The binder covers a patch of helices and a long connecting loop on its target, a transposase IS30-like HTH domain-containing protein. All structures and outcomes here are computed rather than measured, so real binding may differ.

Target sequence: MEKEEASGLGKRHLTLKDRAELEALYNKGRGVEEIAAKLKVHRSTVYNELKRGDTGEMDGNGRIGYSAELAQQEIINNYRRRRTARAASE

Starting antibody Fv: VH: EVQLVQSGAEVKKPGASVKVSCKASGYTFTSYTMHWVRQAPGQGLEWIGYIDPNRLKTTYRRKFQGRVTMTADTSTSTVYMELSSLRSEDTAVYYCARGEIAGTPFDYWGQGTLVTVSS VL: DVQVTQSPSSLSASVGDRVTITCRSSQSLSGENKEKGVSWYLHKPGKAPQLLIYEASKRASGVPDRFSGSGSGTDFTLTISSLQPEDFATYYCQQFANGTFTFGQGTKVEIK

Predicted structure:
Amino acid sequence: MEKEEASGLGKRHLTLKDRAELEALYNKGRGVEEIAAKLKVHRSTVYNELKRGDTGEMDGNGRIGYSAELAQQEIINNYRRRRTARAASE
Amino acid sequence: EVQLVQSGAEVKKPGASVKVSCKASGYTFTSYTMHWVRQAPGQGLEWIGYIDPNRLKTTYRRKFQGRVTMTADTSTSTVYMELSSLRSEDTAVYYCARGEIAGTPFDYWGQGTLVTVSS
Amino acid sequence: DVQVTQSPSSLSASVGDRVTITCRSSQSLSGENKEKGVSWYLHKPGKAPQLLIYEASKRASGVPDRFSGSGSGTDFTLTISSLQPEDFATYYCQQFANGTFTFGQGTKVEIK
Repeated sequence: MEKEEASGLGKRHLTLKDRAELEALYNKGRGVEEIAAKLKVHRSTVYNELKRGDTGEMDGNGRIGYSAELAQQEIINNYRRRRTARAASE
Repeated sequence: EVQLVQSGAEVKKPGASVKVSCKASGYTFTSYTMHWVRQAPGQGLEWIGYIDPNRLKTTYRRKFQGRVTMTADTSTSTVYMELSSLRSEDTAVYYCARGEIAGTPFDYWGQGTLVTVSS
Repeated sequence: DVQVTQSPSSLSASVGDRVTITCRSSQSLSGENKEKGVSWYLHKPGKAPQLLIYEASKRASGVPDRFSGSGSGTDFTLTISSLQPEDFATYYCQQFANGTFTFGQGTKVEIK
């Protein structure tokens, strides 16, 4: 049942509330497909977010841990990096 | 197609070090962990540890801490495992194996690298 | 460390037989949240291990449906409903506990 709609779903940005909910569901051991359905995003959005907030350490469910706080820090760092690069090219 | 290609067989003397490489292709390297597992002759599989190439963080099984180092080069999509102070009991086939960060464990494996430690 | 024990260590079987292998851990990490399961691997000499089952009961891509997994807590089972010639191999279960992955000692399935 998965279709071409992934391109449209991949444009929704996760909010801080979404990241908190993702973290809670992930810590409970929920799967990526279930989390994506709950947040109403494509599974690729969840995987990209898990990478963004990747703690580098296995959690109690045998998966790499996720931190909404780390993800938020990564977003801020990427934003700063883009602005610095843009300023340098101007 | 996912592929993990390991470096060739090694013969080492006790006390030496060995560095085995595992080059990944066919997927986004930093989105998966890489584990190392070995099998000594006549023995079962033994997990050594893993590296998370996204964060460059490692975790090693306790018995290997102090003797094993795992590194990753994201520009070449290659993971390395170095084992030092080799002993005869370190003779084994060493495998790299990919782990999905949120799902399927050890879904793709390298072909294995025989490391022989003999005097 | 958590001990993971497979039973039996070896067995002899004929093509077409139903084969059952069990995997027991010394500790349970199961609870009210999503249960951590085991993974099962097939291993033939000179070849890389092949993932068969993950999360206790999910078949990996391309694995025939004669392979099934079940169990929870400390007790897990791999079943091959009708053994085929290519299924003669050593089977390993794997569990994650206390920050480490531990394999069982293996079950060698041999032709009778």

Residues are numbered sequentially along each chain. At the start, heavy-chain CDR-H2 lies along the target from Lys51 to Met58, CDR-H3 meets target Tyr26 and Ile64, and light-chain Phe96 and Phe101 rest against target Met58. Each mutant is built on, and compared with, the best design so far, called the reference.

## Heavy-chain N54Q and R55H, light-chain F96N

Problem: After these three substitutions, does the binder attach better than before?

Solution: No, it is predicted to attach far less well. Heavy-chain Asn54 normally hydrogen-bonds to target Lys51 and Asp54, heavy-chain Arg55 forms a salt bridge with target Glu74, and light-chain Phe96 covers target Met58 and Gly62. The mutant cannot be placed reliably, and this comparison cannot single out a culprit.

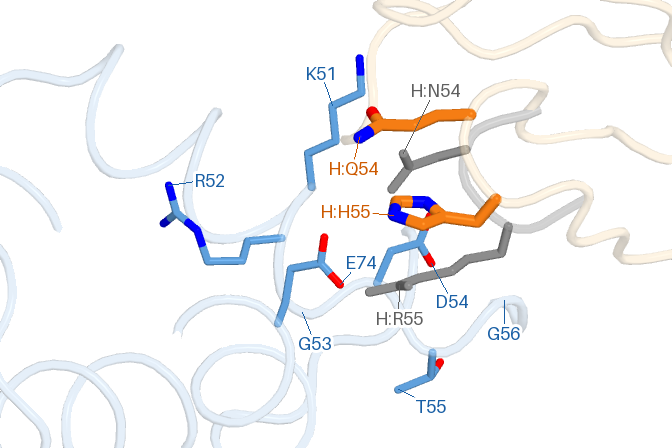
Heavy-chain R55H and N54Q near target Lys51, Asp54 and Glu74, with old side chains gray, new ones orange and target residues blue. Here and below, any dashes link polar atoms that lie close in one sampled model; the description keeps to bonds found in a majority of the models.

## Heavy-chain A102F

Problem: Does the A102F mutant outperform the reference?

Solution: No, it is predicted to underperform. Alanine touches target Tyr26, while phenylalanine also reaches Tyr47, Leu50, Lys51 and Ile64. However, heavy-chain Tyr50 loses its contacts with target Gly56 and Ile64, and heavy-chain Asp52 leaves Gly56. The ring may gain its contacts by nudging CDR-H2 out of place.

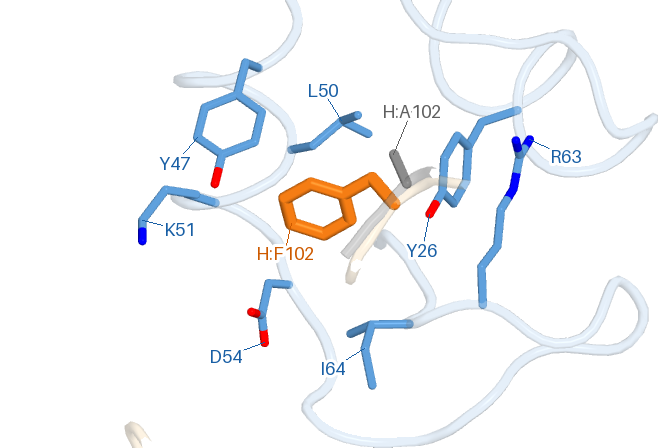
Heavy-chain A102F with target Tyr26, Tyr47, Leu50, Lys51 and Ile64.

## Heavy-chain T30Y

Problem: How does T30Y affect the binder?

Solution: It is expected to fall far below the reference. This CDR-H1 threonine hydrogen-bonds to target Lys51, and with tyrosine no dependable complex emerges. Both carry a hydroxyl, but tyrosine holds it much farther out, on a ring that may not fit here.

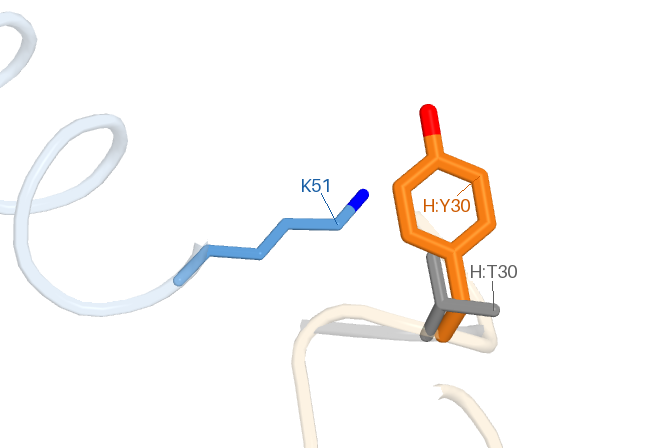
Heavy-chain T30Y, laid onto the reference pose beside target Lys51.

## Heavy-chain G103P

Problem: Is binding preserved, improved or reduced following G103P?

Solution: Predicted binding is greatly reduced. The glycine only grazes target Arg63, yet proline leaves the binder's position uncertain. Lost contact hardly explains this. Proline may instead restrict CDR-H3 to an unsuitable shape.

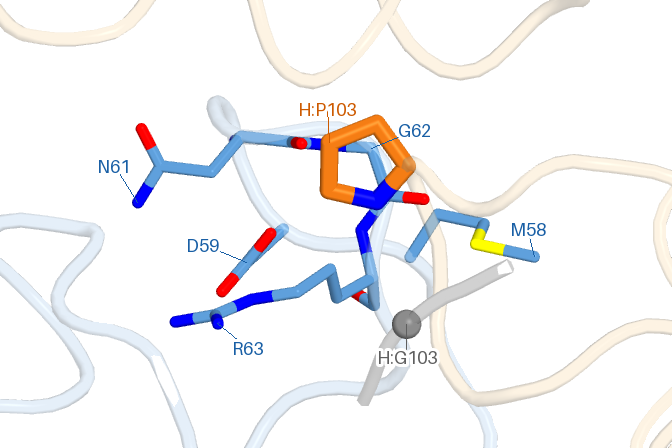
Heavy-chain G103P, laid onto the reference pose near target Asn61, Gly62 and Arg63.

## Heavy-chain N54Q

Problem: Does N54Q alone give a better, worse or equivalent binder?

Solution: A far worse one, by prediction. Asparagine lies against target Lys51 and hydrogen-bonds to its backbone and to target Asp54. Glutamine offers the same amide one carbon farther out, yet yields no trustworthy arrangement, suggesting that reach matters. This substitution could by itself account for the first mutant's result.

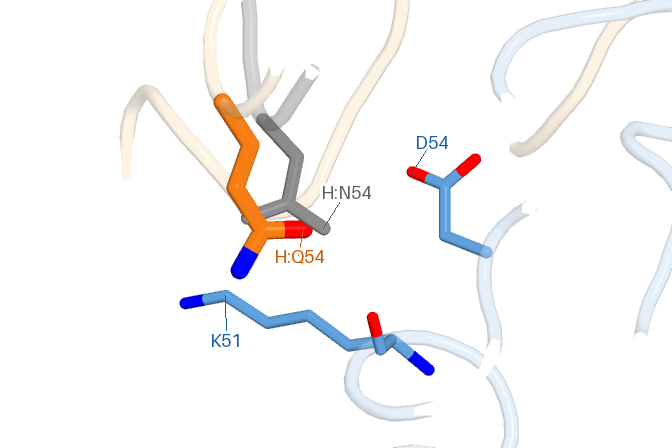
Heavy-chain N54Q, laid onto the reference pose with target Lys51 and Asp54.

## Heavy-chain T104P

Problem: Does T104P undermine what the reference does well?

Solution: No, it improves predicted binding and becomes the new reference. Neither residue touches the target consistently, and the backbone hydrogen bond between heavy-chain Ile101 and target Ile64 is lost, so contacts do not explain the gain. Proline may stiffen CDR-H3 in a useful shape.

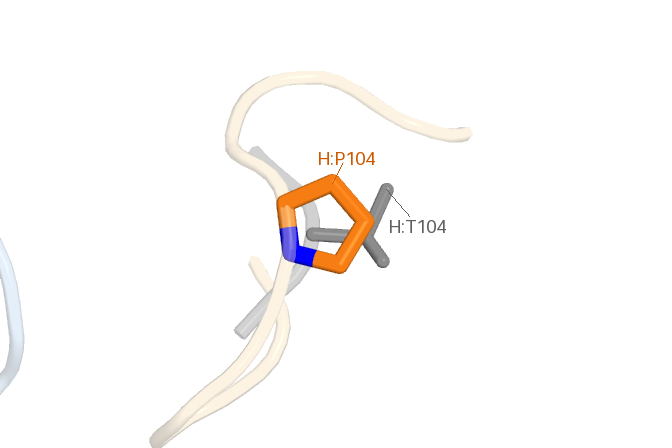
Heavy-chain T104P, with no target residue close enough to draw.

## Heavy-chain G103K

Problem: After G103K, does the binder attach better than before?

Solution: No, modelled attachment is far poorer. The glycine has no lasting target contact in this reference, and the lysine mutant finds no clear position. The loop, with its present sequence, may struggle to accommodate a side chain here.

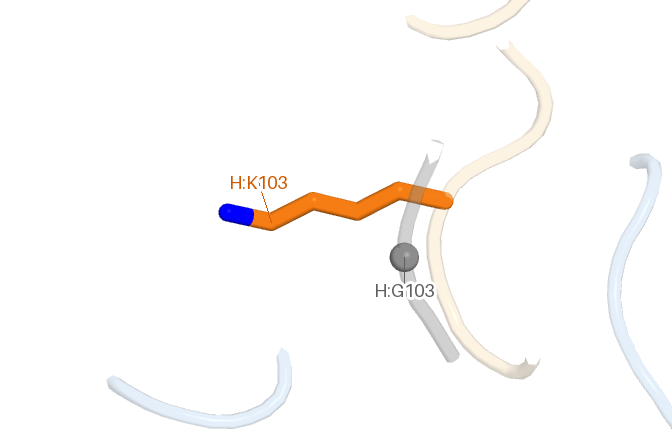
Heavy-chain G103K, with no target residue near enough to show.

## Heavy-chain N54Y

Problem: Is it fair to say that N54Y outperforms the reference?

Solution: No, it is predicted to underperform badly. The amide that hydrogen-bonds to target Asp54 and the Lys51 backbone is gone, and no reliable complex is obtained. Together with the glutamine result, this suggests a snug site suited to a short polar side chain.

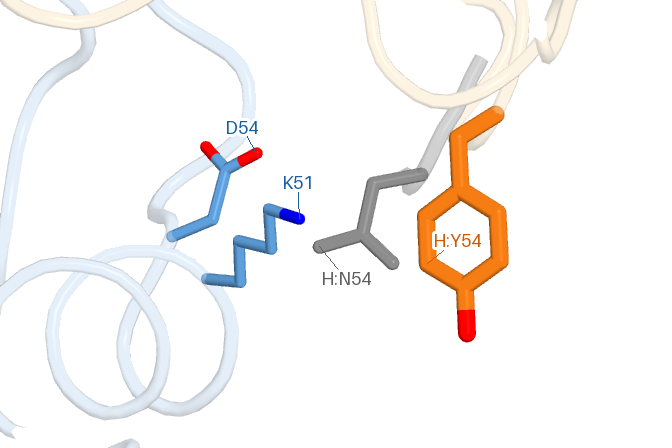
Heavy-chain N54Y beside target Lys51 and Asp54.

## Heavy-chain P53T

Problem: How does P53T compare with the reference?

Solution: It is expected to bind better, and joins T104P in the new reference. Neither proline nor threonine steadily contacts the target, and light-chain Lys36 loses its contact with target Asn61. The contacts offer no explanation, though removing proline might help the neighboring CDR-H2 residues settle.

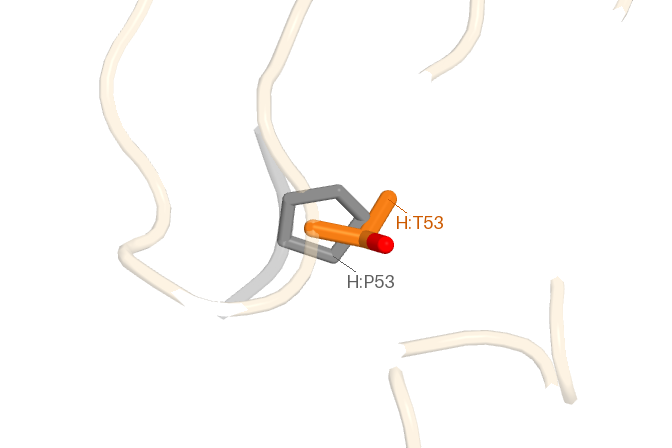
Heavy-chain P53T, with no target residue within drawing range.

## Heavy-chain E100D, G103K and P105L

Problem: Is binding preserved, improved or reduced by these substitutions together?

Solution: Predicted binding is improved, and all three enter the reference. None of the old residues holds a steady contact. Now heavy-chain Asp100 hydrogen-bonds to and rests against target Tyr47, and heavy-chain Lys103 forms a salt bridge with target Glu33, while the new leucine makes no lasting contact. Nearby, heavy-chain Ile101 regains its backbone bond to target Ile64, and heavy-chain Ala102 and Pro104 meet target Tyr47 and Gly62, respectively.

G103K fares poorly alone in an earlier background, so its effect appears to depend on the surrounding sequence. No single substitution can take the credit.

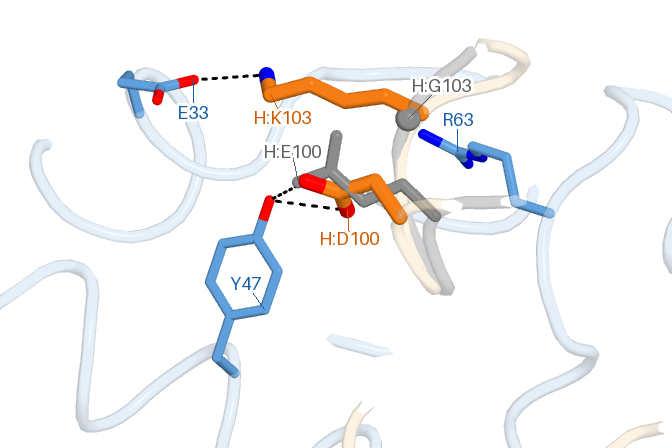
Heavy-chain G103K and E100D with target Glu33, Tyr47 and Arg63.

## Heavy-chain R55Q

Problem: Is the R55Q mutant better, worse or equivalent?

Solution: Equivalent in predicted binding, so the reference stands. Glutamine gives up arginine's salt bridge to target Glu74 and its bond to the Arg52 backbone. It keeps the bond to the target Asp54 backbone and the packing against Asp54 and Gly56. Heavy-chain Lys57 gains a hydrogen bond to the target Thr55 backbone, which may compensate.

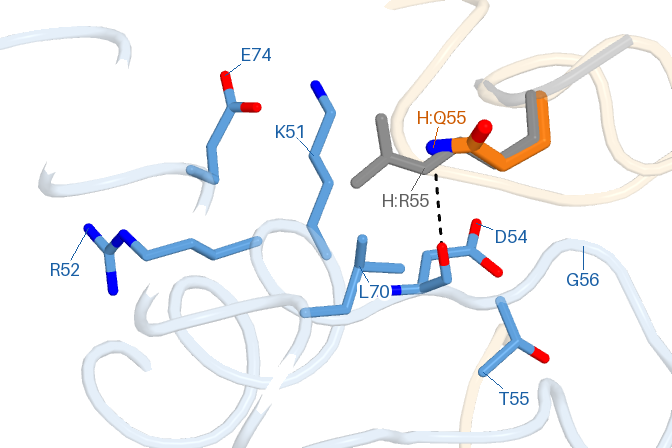
Heavy-chain R55Q with target Arg52, Asp54, Gly56 and Glu74.

## Heavy-chain R55V

Problem: Does R55V undermine the reference?

Solution: No, it is predicted to keep pace, and is not carried forward. Of arginine's contacts, valine retains only the packing against target Asp54. Heavy-chain Asp52 also leaves target Gly56, and light-chain Glu35 approaches the like-charged target Glu33. Arginine's polar contacts evidently look more important than they are in this model.

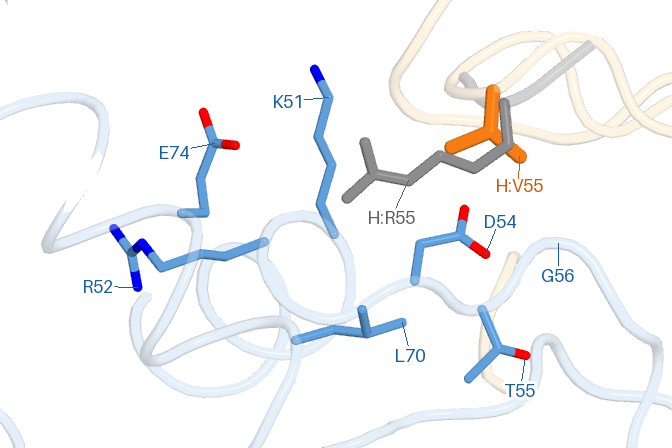
Heavy-chain R55V with target Arg52, Asp54, Gly56 and Glu74.

## Heavy-chain D52N

Problem: Does the binder attach better after D52N?

Solution: No, it is expected to attach about as before, so aspartate stays. Asparagine turns a like-charge encounter with target Asp54 into a hydrogen bond and still touches target Gly56. Heavy-chain Lys57 gains a bond to the target Thr55 backbone, but heavy-chain Arg55 loses its salt bridge to target Glu74. These changes may cancel, or each may matter little.

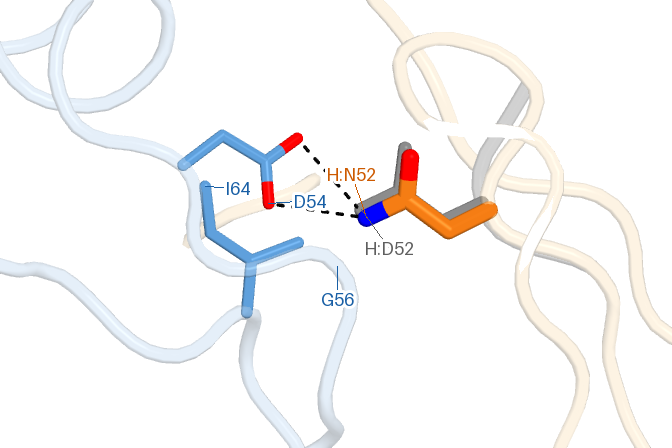
Heavy-chain D52N with target Asp54, Gly56 and Ile64.

## Light-chain N33T

Problem: Does the N33T mutant outperform the reference?

Solution: No, computed performance is on par, and the reference is unchanged. This CDR-L1 asparagine touches target Gly29 and hydrogen-bonds to its backbone. Threonine bonds to the target Lys28 backbone instead, apparently an even trade.

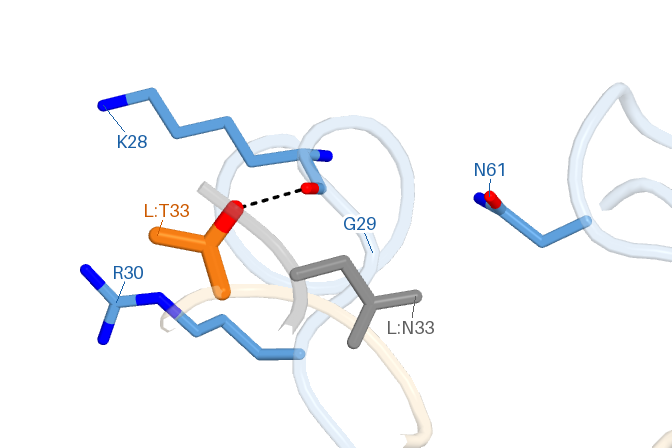
Light-chain N33T near target Lys28, Gly29 and Arg30.

## Heavy-chain P104G

Problem: How does P104G affect the binder?

Solution: It is predicted to fall far short of the reference. The proline now nestles against target Gly62 and Arg63, and with glycine no convincing complex forms. Glycine removes that packing surface and frees the backbone. Since proline also beats threonine here, rigidity is a plausible advantage.

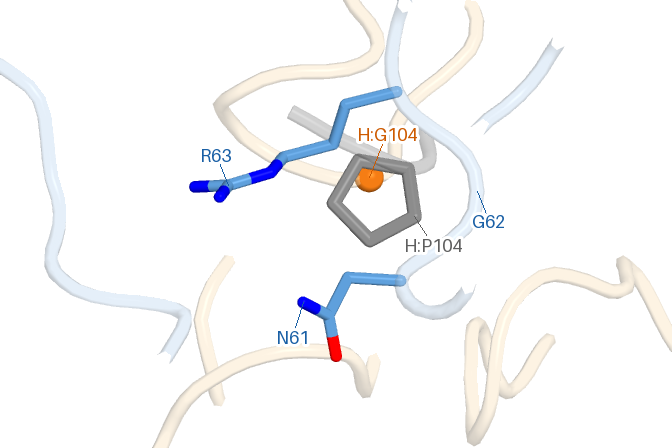
Heavy-chain P104G, laid onto the reference pose near target Asn61, Gly62 and Arg63.

## Heavy-chain I101F

Problem: Is binding preserved, improved or reduced following I101F?

Solution: Predicted binding is preserved, and isoleucine stays. Both residues pack against target Tyr47 and Ile64 and bond to Ile64 backbone to backbone. Phenylalanine also touches target Lys51, and its backbone bonds to target Tyr26, without a clear benefit. Either hydrophobic side chain seems to cover this patch adequately.

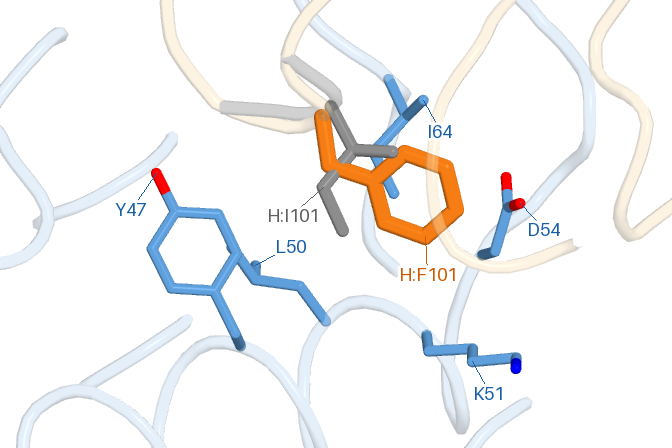
Heavy-chain I101F with target Tyr47, Lys51 and Ile64.

## Heavy-chain S31D

Problem: Does S31D make a better, worse or equivalent binder?

Solution: An equivalent one, by prediction, so serine remains. Its hydrogen bond to target Lys51 becomes a salt bridge with aspartate. The cost of stripping water from the charged groups may offset their attraction.

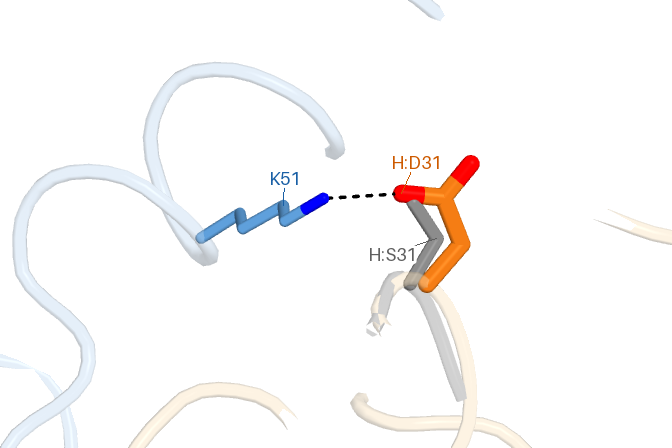
Heavy-chain S31D beside target Lys51.

## What this target wants

The best design overall carries heavy-chain P53T, E100D, G103K, T104P and P105L. It is predicted to bind far better than the start, with a confidently modelled interface.

Final sequence: VH: EVQLVQSGAEVKKPGASVKVSCKASGYTFTSYTMHWVRQAPGQGLEWIGYIDTNRLKTTYRRKFQGRVTMTADTSTSTVYMELSSLRSEDTAVYYCARGDIAKPLFDYWGQGTLVTVSS VL: DVQVTQSPSSLSASVGDRVTITCRSSQSLSGENKEKGVSWYLHKPGKAPQLLIYEASKRASGVPDRFSGSGSGTDFTLTISSLQPEDFATYYCQQFANGTFTFGQGTKVEIK

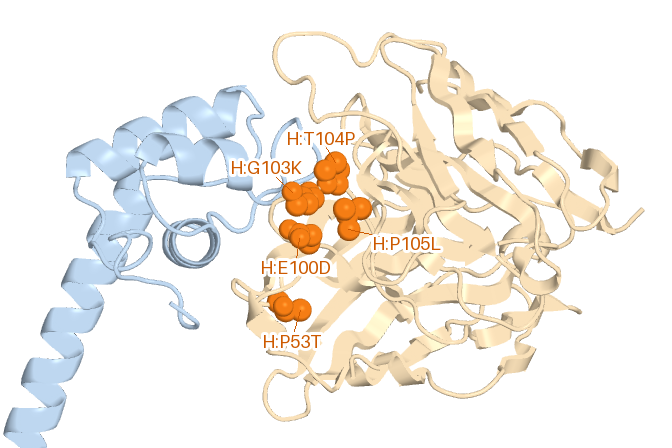
The final complex, with the target pale blue, the binder pale orange and side chains that differ from the start as orange spheres.

Around target Lys51 and Asp54, the predictions favor short polar side chains, especially heavy-chain Thr30 and Asn54. Along the target loop from Met58 to Gly62, the modelled interface uses aromatic rings from heavy-chain Tyr50 and light-chain Phe96 and Phe101, although none is tested alone.

In heavy-chain CDR-H3, they favor a hydrophobic residue at 101 against target Tyr47 and Ile64, a small Ala102 and a rigid Pro104. Heavy-chain Asp100, Lys103 and Leu105 are favored as a set, which adds polar contacts with target Tyr47 and Glu33. Threonine is preferred over proline at heavy-chain 53, despite making no steady contact.

Heavy-chain 31, 52 and 55 and light-chain 33 tolerate the single substitutions tried, with no clear predicted gain. The predictions argue against longer side chains at heavy-chain 54, bulky rings at 30 or 102, proline at 103 and glycine at 104, and against introducing heavy-chain Lys103 without its accompanying substitutions.